Target, the biopolymer transporter ExbD from Gammaproteobacteria (possibly a single domain): PATPQPRPEKPIFLSVKTDKSLYLGEEKVAREQIGQVLDARTKGKKDTTIFFQADKGVDYGDLMDVMNTLRGAGYLKVGLVGLETVGKK

Starting antibody Fv: VH: QVQLVQSGAEVKKPGSSVKVSCKASGGSSNILDFGWVRQAPGQGLEWVGSVMSFFRKINYARKFQGRVTITADKSSNIAYMELTSLRFEDTAVYYCARLLVIVELQEGLALYFTMHVWGQGTTVTVSS VL: QSALTQPPSASGSPGQSVTISCTGTYNDIGNNDYVSWYQQHAGKVPKLMIFEVSKRNSGVPDRFSGSKSGNTASLTVSGLQAEDEADYYCSSSNPVDNKMVFGGGTKLTVL

Backbone model:
Amino acid sequence: PATPQPRPEKPIFLSVKTDKSLYLGEEKVAREQIGQVLDARTKGKKDTTIFFQADKGVDYGDLMDVMNTLRGAGYLKVGLVGLETVGKK
Amino acid sequence: QVQLVQSGAEVKKPGSSVKVSCKASGGSSNILDFGWVRQAPGQGLEWVGSVMSFFRKINYARKFQGRVTITADKSSNIAYMELTSLRFEDTAVYYCARLLVIVELQEGLALYFTMHVWGQGTTVTVSS
Amino acid sequence: QSALTQPPSASGSPGQSVTISCTGTYNDIGNNDYVSWYQQHAGKVPKLMIFEVSKRNSGVPDRFSGSKSGNTASLTVSGLQAEDEADYYCSSSNPVDNKMVFGGGTKLTVL
Repeated sequence: PATPQPRPEKPIFLSVKTDKSLYLGEEKVAREQIGQVLDARTKGKKDTTIFFQADKGVDYGDLMDVMNTLRGAGYLKVGLVGLETVGKK
Repeated sequence: QVQLVQSGAEVKKPGSSVKVSCKASGGSSNILDFGWVRQAPGQGLEWVGSVMSFFRKINYARKFQGRVTITADKSSNIAYMELTSLRFEDTAVYYCARLLVIVELQEGLALYFTMHVWGQGTTVTVSS
Repeated sequence: QSALTQPPSASGSPGQSVTISCTGTYNDIGNNDYVSWYQQHAGKVPKLMIFEVSKRNSGVPDRFSGSKSGNTASLTVSGLQAEDEADYYCSSSNPVDNKMVFGGGTKLTVL
């Protein structure tokens, strides 16, 4: 039988915290290392959608800095789901 | 898990206005993107408009241009859709939805969206 | 204004496969991978099933699949079950003017 079609991979989430720190999933990552870590996580598949999350208080400039970082690393497709993890009260 | 709760049913006269609210619960993100879709009785889904607050982009379907205003209030996490000069054919269930927005960065910002999480709907009835 | 064309109805028996088509313009479908499919059971709110032509939303069984050829996108429901009886709508997100269009809907009946 033919090789099964690839399943959708788990989304990769890049989070920006209020203090501007960056996380890929649960792993804190320096801005300068984002490309390297993403390349490892995606196995170099640059067409992978990177999903973005931001804490309350992260502004437009912060988002655009992250977008420019992703663009420079060759990740040109970013998902914005409005997925607020259930906020703590 | 984001949930969307909409305001209650409305009965309106022709020529009046309605403002439907949509509150996102469990959410605290700076990304506040909502779409509005309506469904007249026995009919299909019809896009009304969308607000992508982060990008300061608000777009309306051509048939609603000039009669609809869509806003989102970041502090209360509530989106609104106001439709004016109501007609009998505006009778419908109005849904809000949180958007999945895909941004393509190749040449500027190309924005694509999908209605990801849906509110329960608000029935608006226009009758004399 | 462009609209996406779907057959008004489709049917199949349990265990069979049914394919629902969604035909649009080159710009809405042929050149555009931001095509989605929604399921709506009678009296219920719509639910996102497929986005980006073929990607399943979380929690959607893998018997739902999407594809595209030319100006036609397709939703295939394999292993048809009674619970699949619903209306199905396609949509396309057009980056020009940041707008969205829906298909007219297809009522799927499970015989």

HC and LC denote the antibody's heavy and light chains, numbered sequentially along each chain. In the starting model, HC CDR-H3 ran alongside the target strand bearing V78 and L80, paired with it through backbone hydrogen bonds, and reached helical target residues M64, M67 and R71. HC CDR-H2 lay against target Y60 and L63, HC CDR-H1 near target F52 and K56, and LC CDR-L2 beside target K77. All structures and binding changes here came from computational prediction, and none was measured at the bench.

## Round 1: HC L105->V

HC L105->V was predicted to be damaging. This CDR-H3 leucine had nestled among target M67, R71, L76 and V78. Valine kept the backbone pairing with L76 but lost M67, V78 and the hydrogen bond to R71. The shorter side chain probably could not fill this largely hydrophobic pocket between helix and strand.

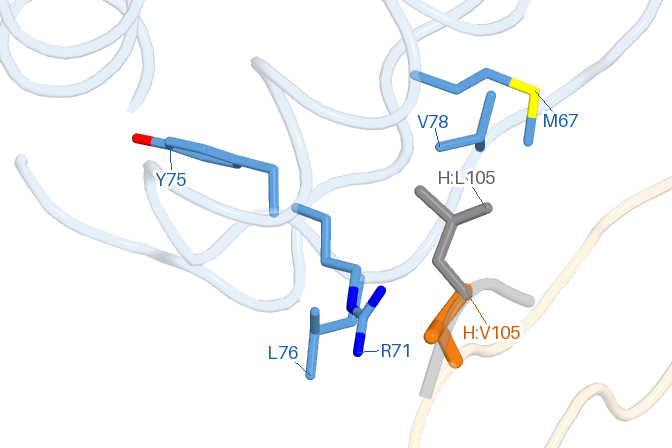
HC L105->V near target M67, R71, L76 and V78, with the old side chain gray, the new one orange and target residues blue. The close-ups each come from a single predicted structure, whose polar contacts are dashed; the text counts only contacts that most of the models share.

## Round 2: HC N30->A

HC N30->A was predicted to be advantageous and became the running best. In CDR-H1, asparagine had touched target K56 and hydrogen-bonded to the backbone of target V58. Alanine instead sat against target A54 and paired with its backbone, while HC S28 and S29 gained hydrogen bonds to the backbones of target K56 and A54, respectively. A smaller side chain seemingly let the loop settle closer.

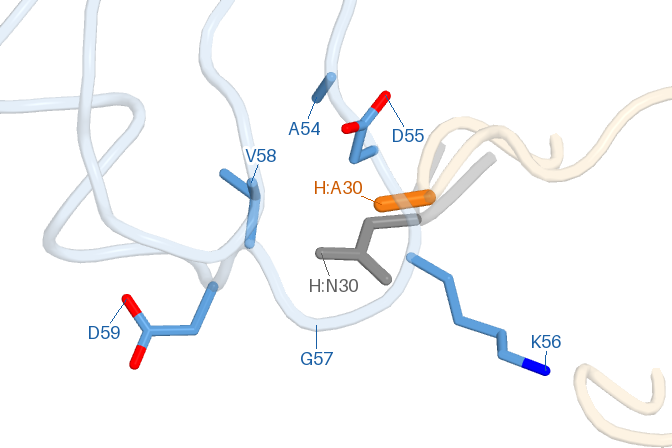
HC N30->A beside target A54, K56 and V58.

## Round 3: HC S29->Q

HC S29->Q was predicted to be tolerated, leaving the running best in place. Serine had bonded to the target A54 backbone and touched target G82, whereas glutamine found no lasting partner. The backbone bonds of HC S28 and A30 also went, as did the contact of HC I102 with target K77. These losses cost surprisingly little, so the CDR-H1 bonds may not fully explain round 2.

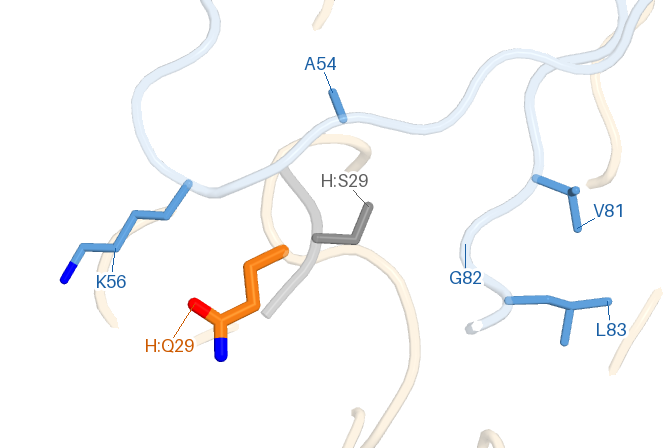
HC S29->Q with target A54, K56 and G82.

## Round 4: HC E104->M + LC S54->T

The prediction for HC E104->M + LC S54->T was damaging. Methionine leaned on target K77, which the CDR-H3 glutamate had only grazed, but it removed a negative charge near that lysine. In CDR-L2, threonine lost the backbone hydrogen bond that serine had made to target Q5. Either mutation could have been responsible.

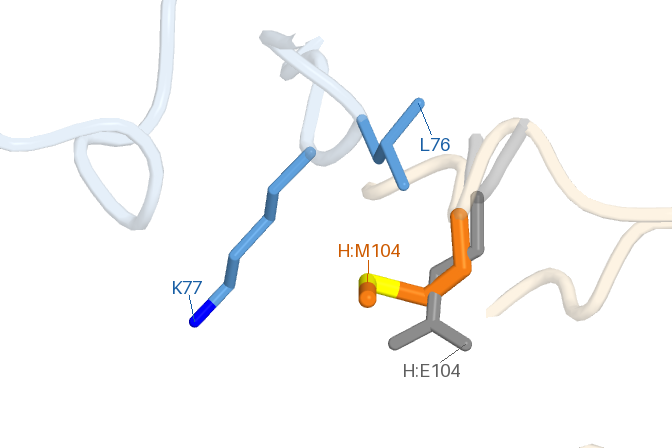
HC E104->M next to target L76 and K77.

## Round 5: HC I102->V + HC Q106->L

Together, HC I102->V + HC Q106->L were predicted to be damaging. Isoleucine had rested on target K77, while the shorter valine only brushed target V78 and G79. Leucine touched target L76 just as glutamine had. Thinner packing along the strand was a possible cause, although the K77 contact had vanished harmlessly in round 3.

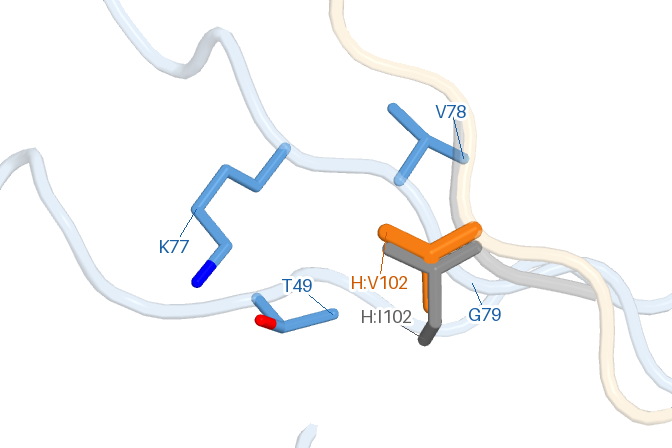
HC I102->V near target K77, V78 and G79.

## Round 6: HC F54->I + HC I102->S + HC V103->R

HC F54->I + HC I102->S + HC V103->R was predicted to be severely damaging. No reliable binding arrangement emerged, so new contacts could not be read. Previously, HC F54 had covered target V58, D59 and L63, HC I102 had met target K77, and HC V103 had paired with target V78 and packed against L80. A long, charged arginine plausibly suited that hydrophobic surface poorly, but it was never tested alone.

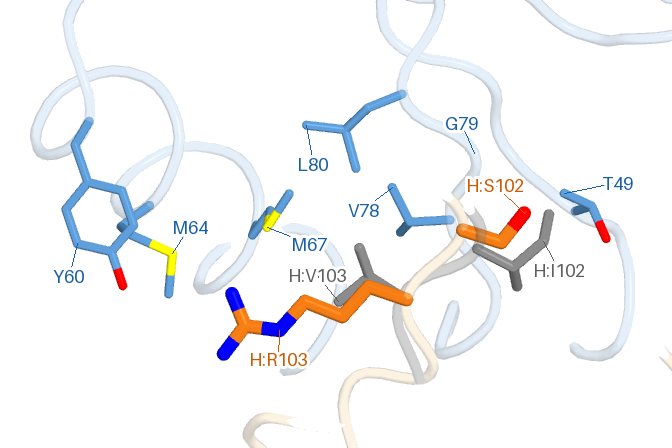
HC V103->R and HC I102->S amid target M67, V78, G79 and L80.

## Round 7: HC S28->R

HC S28->R was predicted to be tolerated and was not carried forward. Arginine kept serine's backbone hydrogen bond with target K56 and added nothing. Because that bond used only main-chain atoms, the side chain probably mattered little.

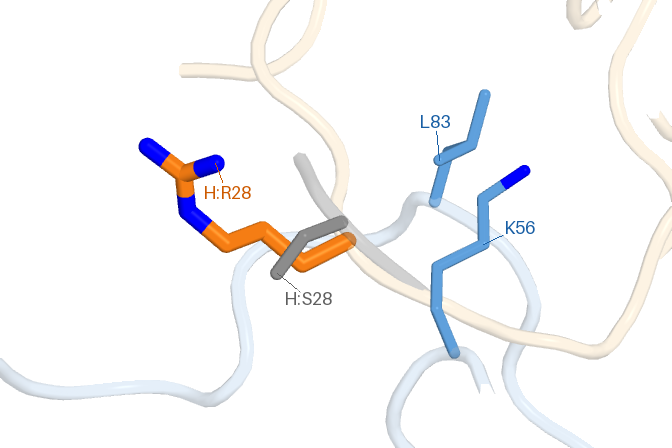
HC S28->R with target K56 and L83.

## Round 8: HC S29->P + HC I102->L + HC G108->A

A strongly damaging effect was predicted for HC S29->P + HC I102->L + HC G108->A. Proline still touched target G82 but could not donate serine's hydrogen bond to target A54. Leucine lost the packing on target K77, and alanine lost glycine's backbone bond to target R71. Round 3 had shed the A54 and K77 contacts without harm, so proline's rigidity, leucine's shape or the accumulated losses may have mattered more.

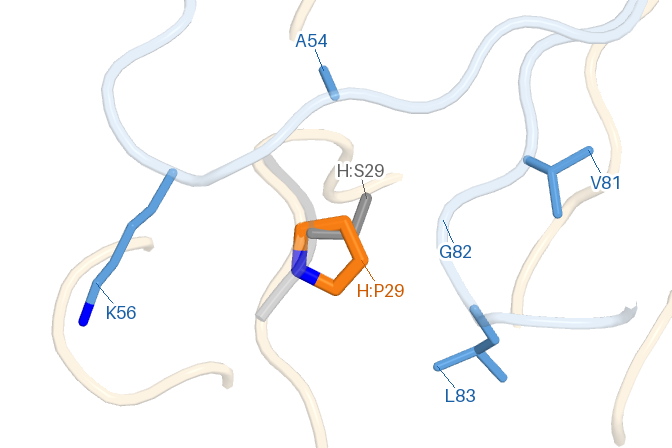
HC S29->P close to target A54, K56 and G82.

## Round 9: HC G108->T + LC R56->G + LC S58->A

HC G108->T + LC R56->G + LC S58->A was predicted to be tolerated, and the running best stood. Threonine gave up the bond to target R71, and HC Q106 and L109 lost target L76 and M64. Meanwhile, LC position 56 traded contact with target Q5 for a backbone bond with K88, and LC A58 touched target T85 and paired with G87. These gains on the target's C-terminal tail may have offset the losses.

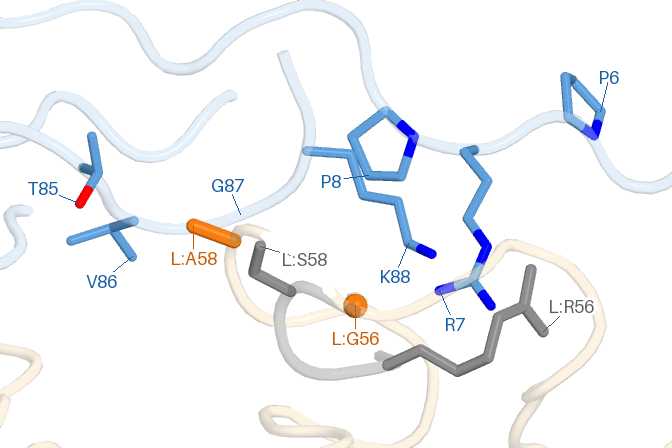
LC S58->A and LC R56->G near target T85, G87 and K88.

## Round 10: HC I31->P

On its own, HC I31->P was predicted to be damaging. The CDR-H1 isoleucine had packed against target F52, L80 and V81, whereas proline scarcely reached target A54. The antibody shifted, and HC residues 28 to 30 lost their hydrogen bonds to the target. Proline probably both removed a hydrophobic anchor and distorted the loop.

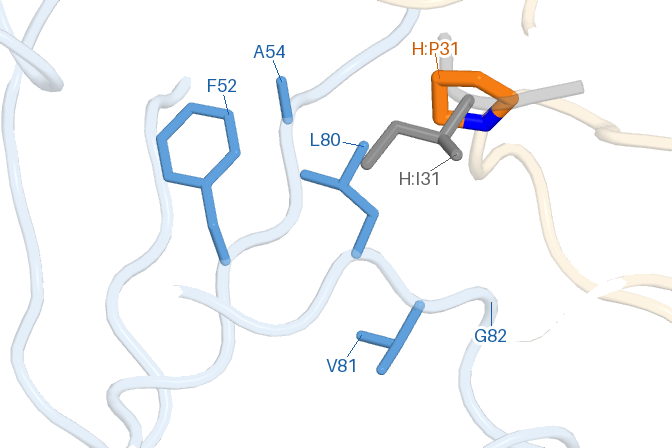
HC I31->P among target F52, A54, L80 and V81.

## Round 11: HC S29->H + LC K55->L

HC S29->H + LC K55->L came out as damaging in the prediction. Histidine left target A54 and G82 for K56, the antibody shifted, and HC I31 lost target V81. Leucine removed the positive charge that LC K55 had held near target K77, but only skimmed target P8 and E9. Any electrostatic relief was apparently outweighed, though neither mutation was isolated.

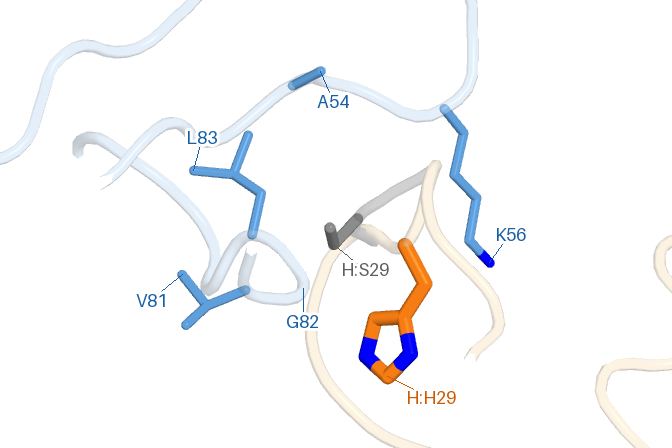
HC S29->H alongside target A54, K56 and G82.

## Round 12: HC L99->N

HC L99->N was predicted to be damaging. This CDR-H3 leucine had only grazed target L80, and asparagine made no persistent contact, so the contacts explained little. Leucine may have supported the loop's shape in a way that a polar residue could not.

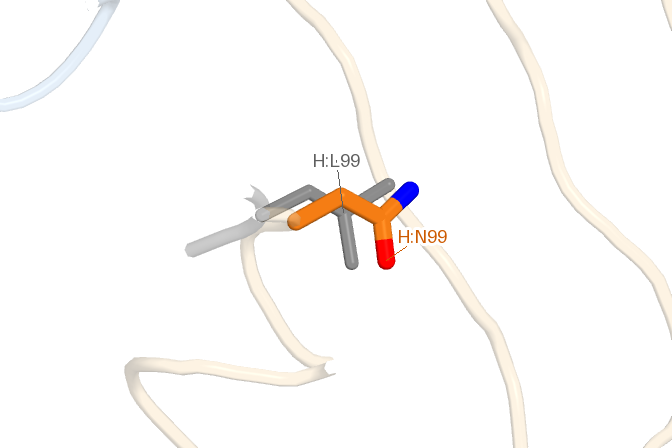
HC L99->N, with no target residue near enough to be drawn.

## Round 13: HC E107->D + HC H116->L

Predicted to be advantageous, HC E107->D + HC H116->L became the running best. Neither acidic residue at HC 107 held a contact with the target. At HC 116, histidine had touched target T85, while leucine lay just within reach of target V81. The contacts did not account for the gain, and neither CDR-H3 mutation could be credited individually.

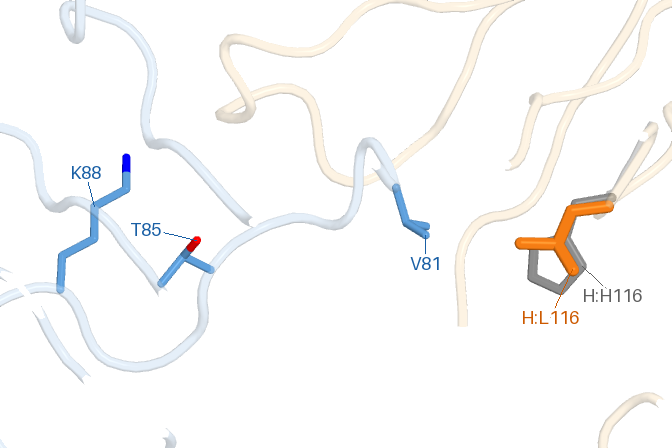
HC H116->L near target V81 and T85.

## Round 14: HC V101->F + LC K55->I

HC V101->F + LC K55->I was predicted to be highly damaging. Phenylalanine kept the backbone pairing with target L80 and added packing there, but HC I31 lost target F52 and HC I102 lost target K77. Isoleucine at LC 55 made no stable contact, and LC R56 came near the similarly charged target R7. The ring may have crowded its neighbors, although replacing LC K55 had also accompanied a setback in round 11.

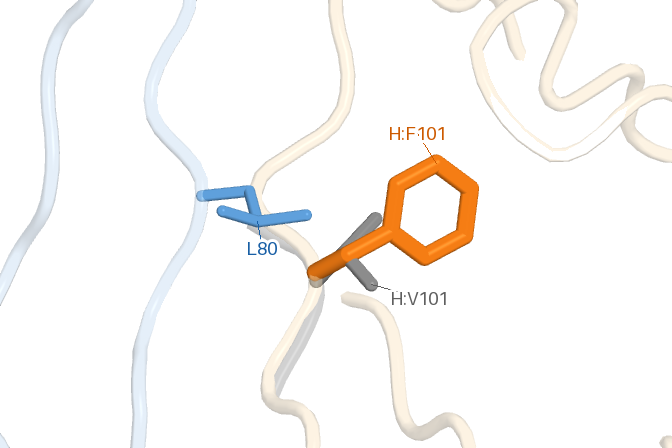
HC V101->F against target L80.

## Round 15: HC G27->T + HC I31->Y + HC I102->L

For HC G27->T + HC I31->Y + HC I102->L, the predicted effect was very damaging. Tyrosine hydrogen-bonded to the target F52 backbone and kept L80 and V81, but lost isoleucine's packing on F52 and G82. Leucine again let go of target K77, and HC 27 remained peripheral. As in round 10, isoleucine may have fitted HC 31 better, though the other mutations could share the blame.

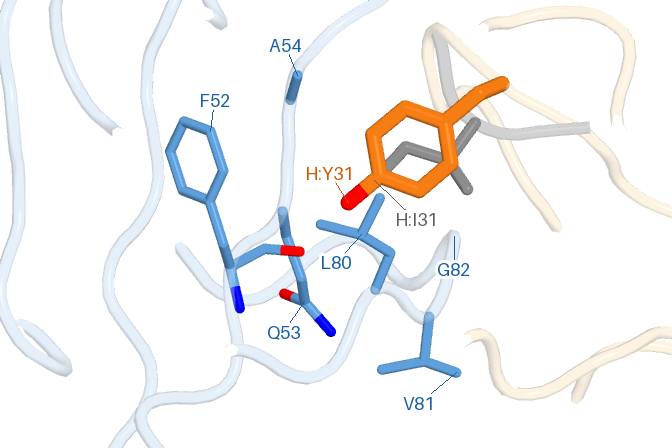
HC I31->Y with target F52, L80, V81 and G82.

## Round 16: HC S28->H

HC S28->H was predicted to be tolerated and was not retained. Histidine preserved the backbone bond with target K56 and added packing and a backbone hydrogen bond to target E84. These extra contacts with the tail brought no evident benefit, again suggesting a permissive position.

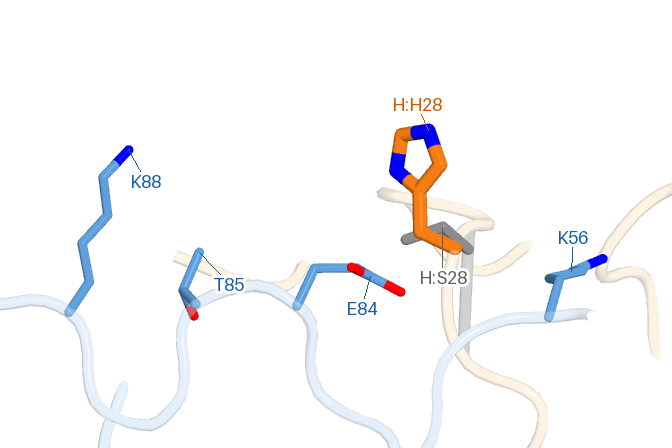
HC S28->H near target K56 and E84.

## Round 17: HC F54->M + LC N57->P + LC K99->S

HC F54->M + LC N57->P + LC K99->S was predicted to be advantageous and became the running best. In CDR-H2, phenylalanine had by then packed only on target L63, whereas flexible methionine also reached V58 and D59. LC P57 lightly touched target Q5 and P6, and neighboring LC S58 gained a hydrogen bond to the Q5 backbone. LC 99 stayed out of contact. A better fit at the helix or a stiffer CDR-L2 could have helped, but these were not separated.

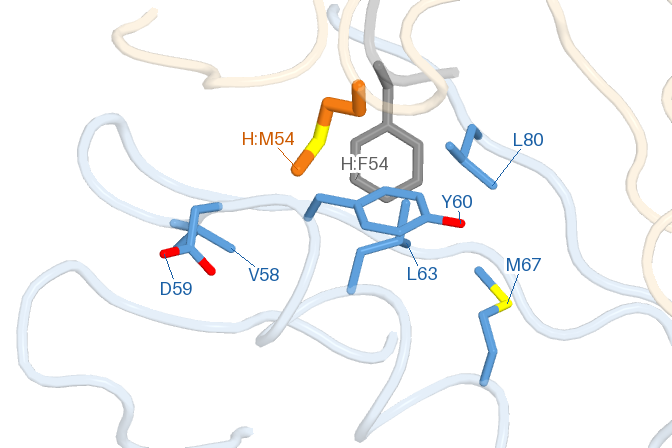
HC F54->M beside target V58, D59 and L63.

## Final design

The overall best, from round 17: VH: QVQLVQSGAEVKKPGSSVKVSCKASGGSSAILDFGWVRQAPGQGLEWVGSVMSMFRKINYARKFQGRVTITADKSSNIAYMELTSLRFEDTAVYYCARLLVIVELQDGLALYFTMLVWGQGTTVTVSS VL: QSALTQPPSASGSPGQSVTISCTGTYNDIGNNDYVSWYQQHAGKVPKLMIFEVSKRPSGVPDRFSGSKSGNTASLTVSGLQAEDEADYYCSSSNPVDNSMVFGGGTKLTVL

It carried HC N30->A + HC F54->M + HC E107->D + HC H116->L + LC N57->P + LC K99->S. It was predicted to bind far better than the starting design, with a confidently modelled interface.

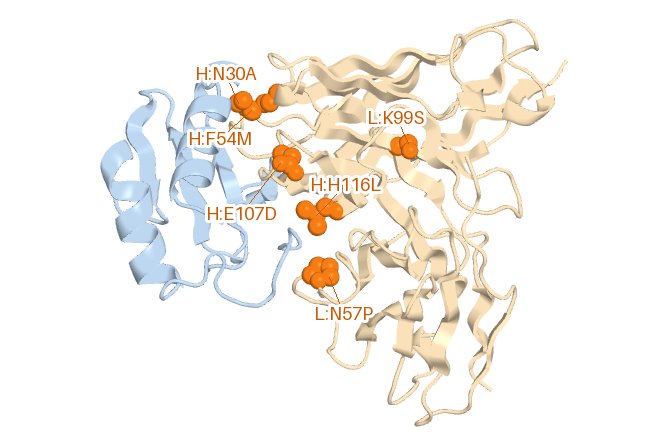
The final complex, with the target pale blue, the binder pale orange and side chains that differ from the start as orange spheres.

## What the target wanted

The predictions favored a CDR-H3 paired along the target's strand, with the backbones of HC V101, V103 and L105 bonded to target L80, V78 and L76. Around that pairing they favored well-fitted hydrophobic side chains: leucine at HC 105 for the pocket by target M67, isoleucine at HC 31 over target F52 and L80, and leucine at HC 99, perhaps as support. A small alanine suited HC 30, against target A54. The best design covered target L63 with HC M54 and F55, and kept the salt bridge from LC E52 to target K77. HC 28 accepted varied side chains.

The predictions argued against valine at HC 105, proline at HC 31 and asparagine at HC 99. With less certainty, since these came only in combinations, they disfavored aromatic residues at HC 31 and 101, arginine at HC 103, proline at HC 29, and replacing HC I102 or LC K55, despite that lysine's nearness to target K77.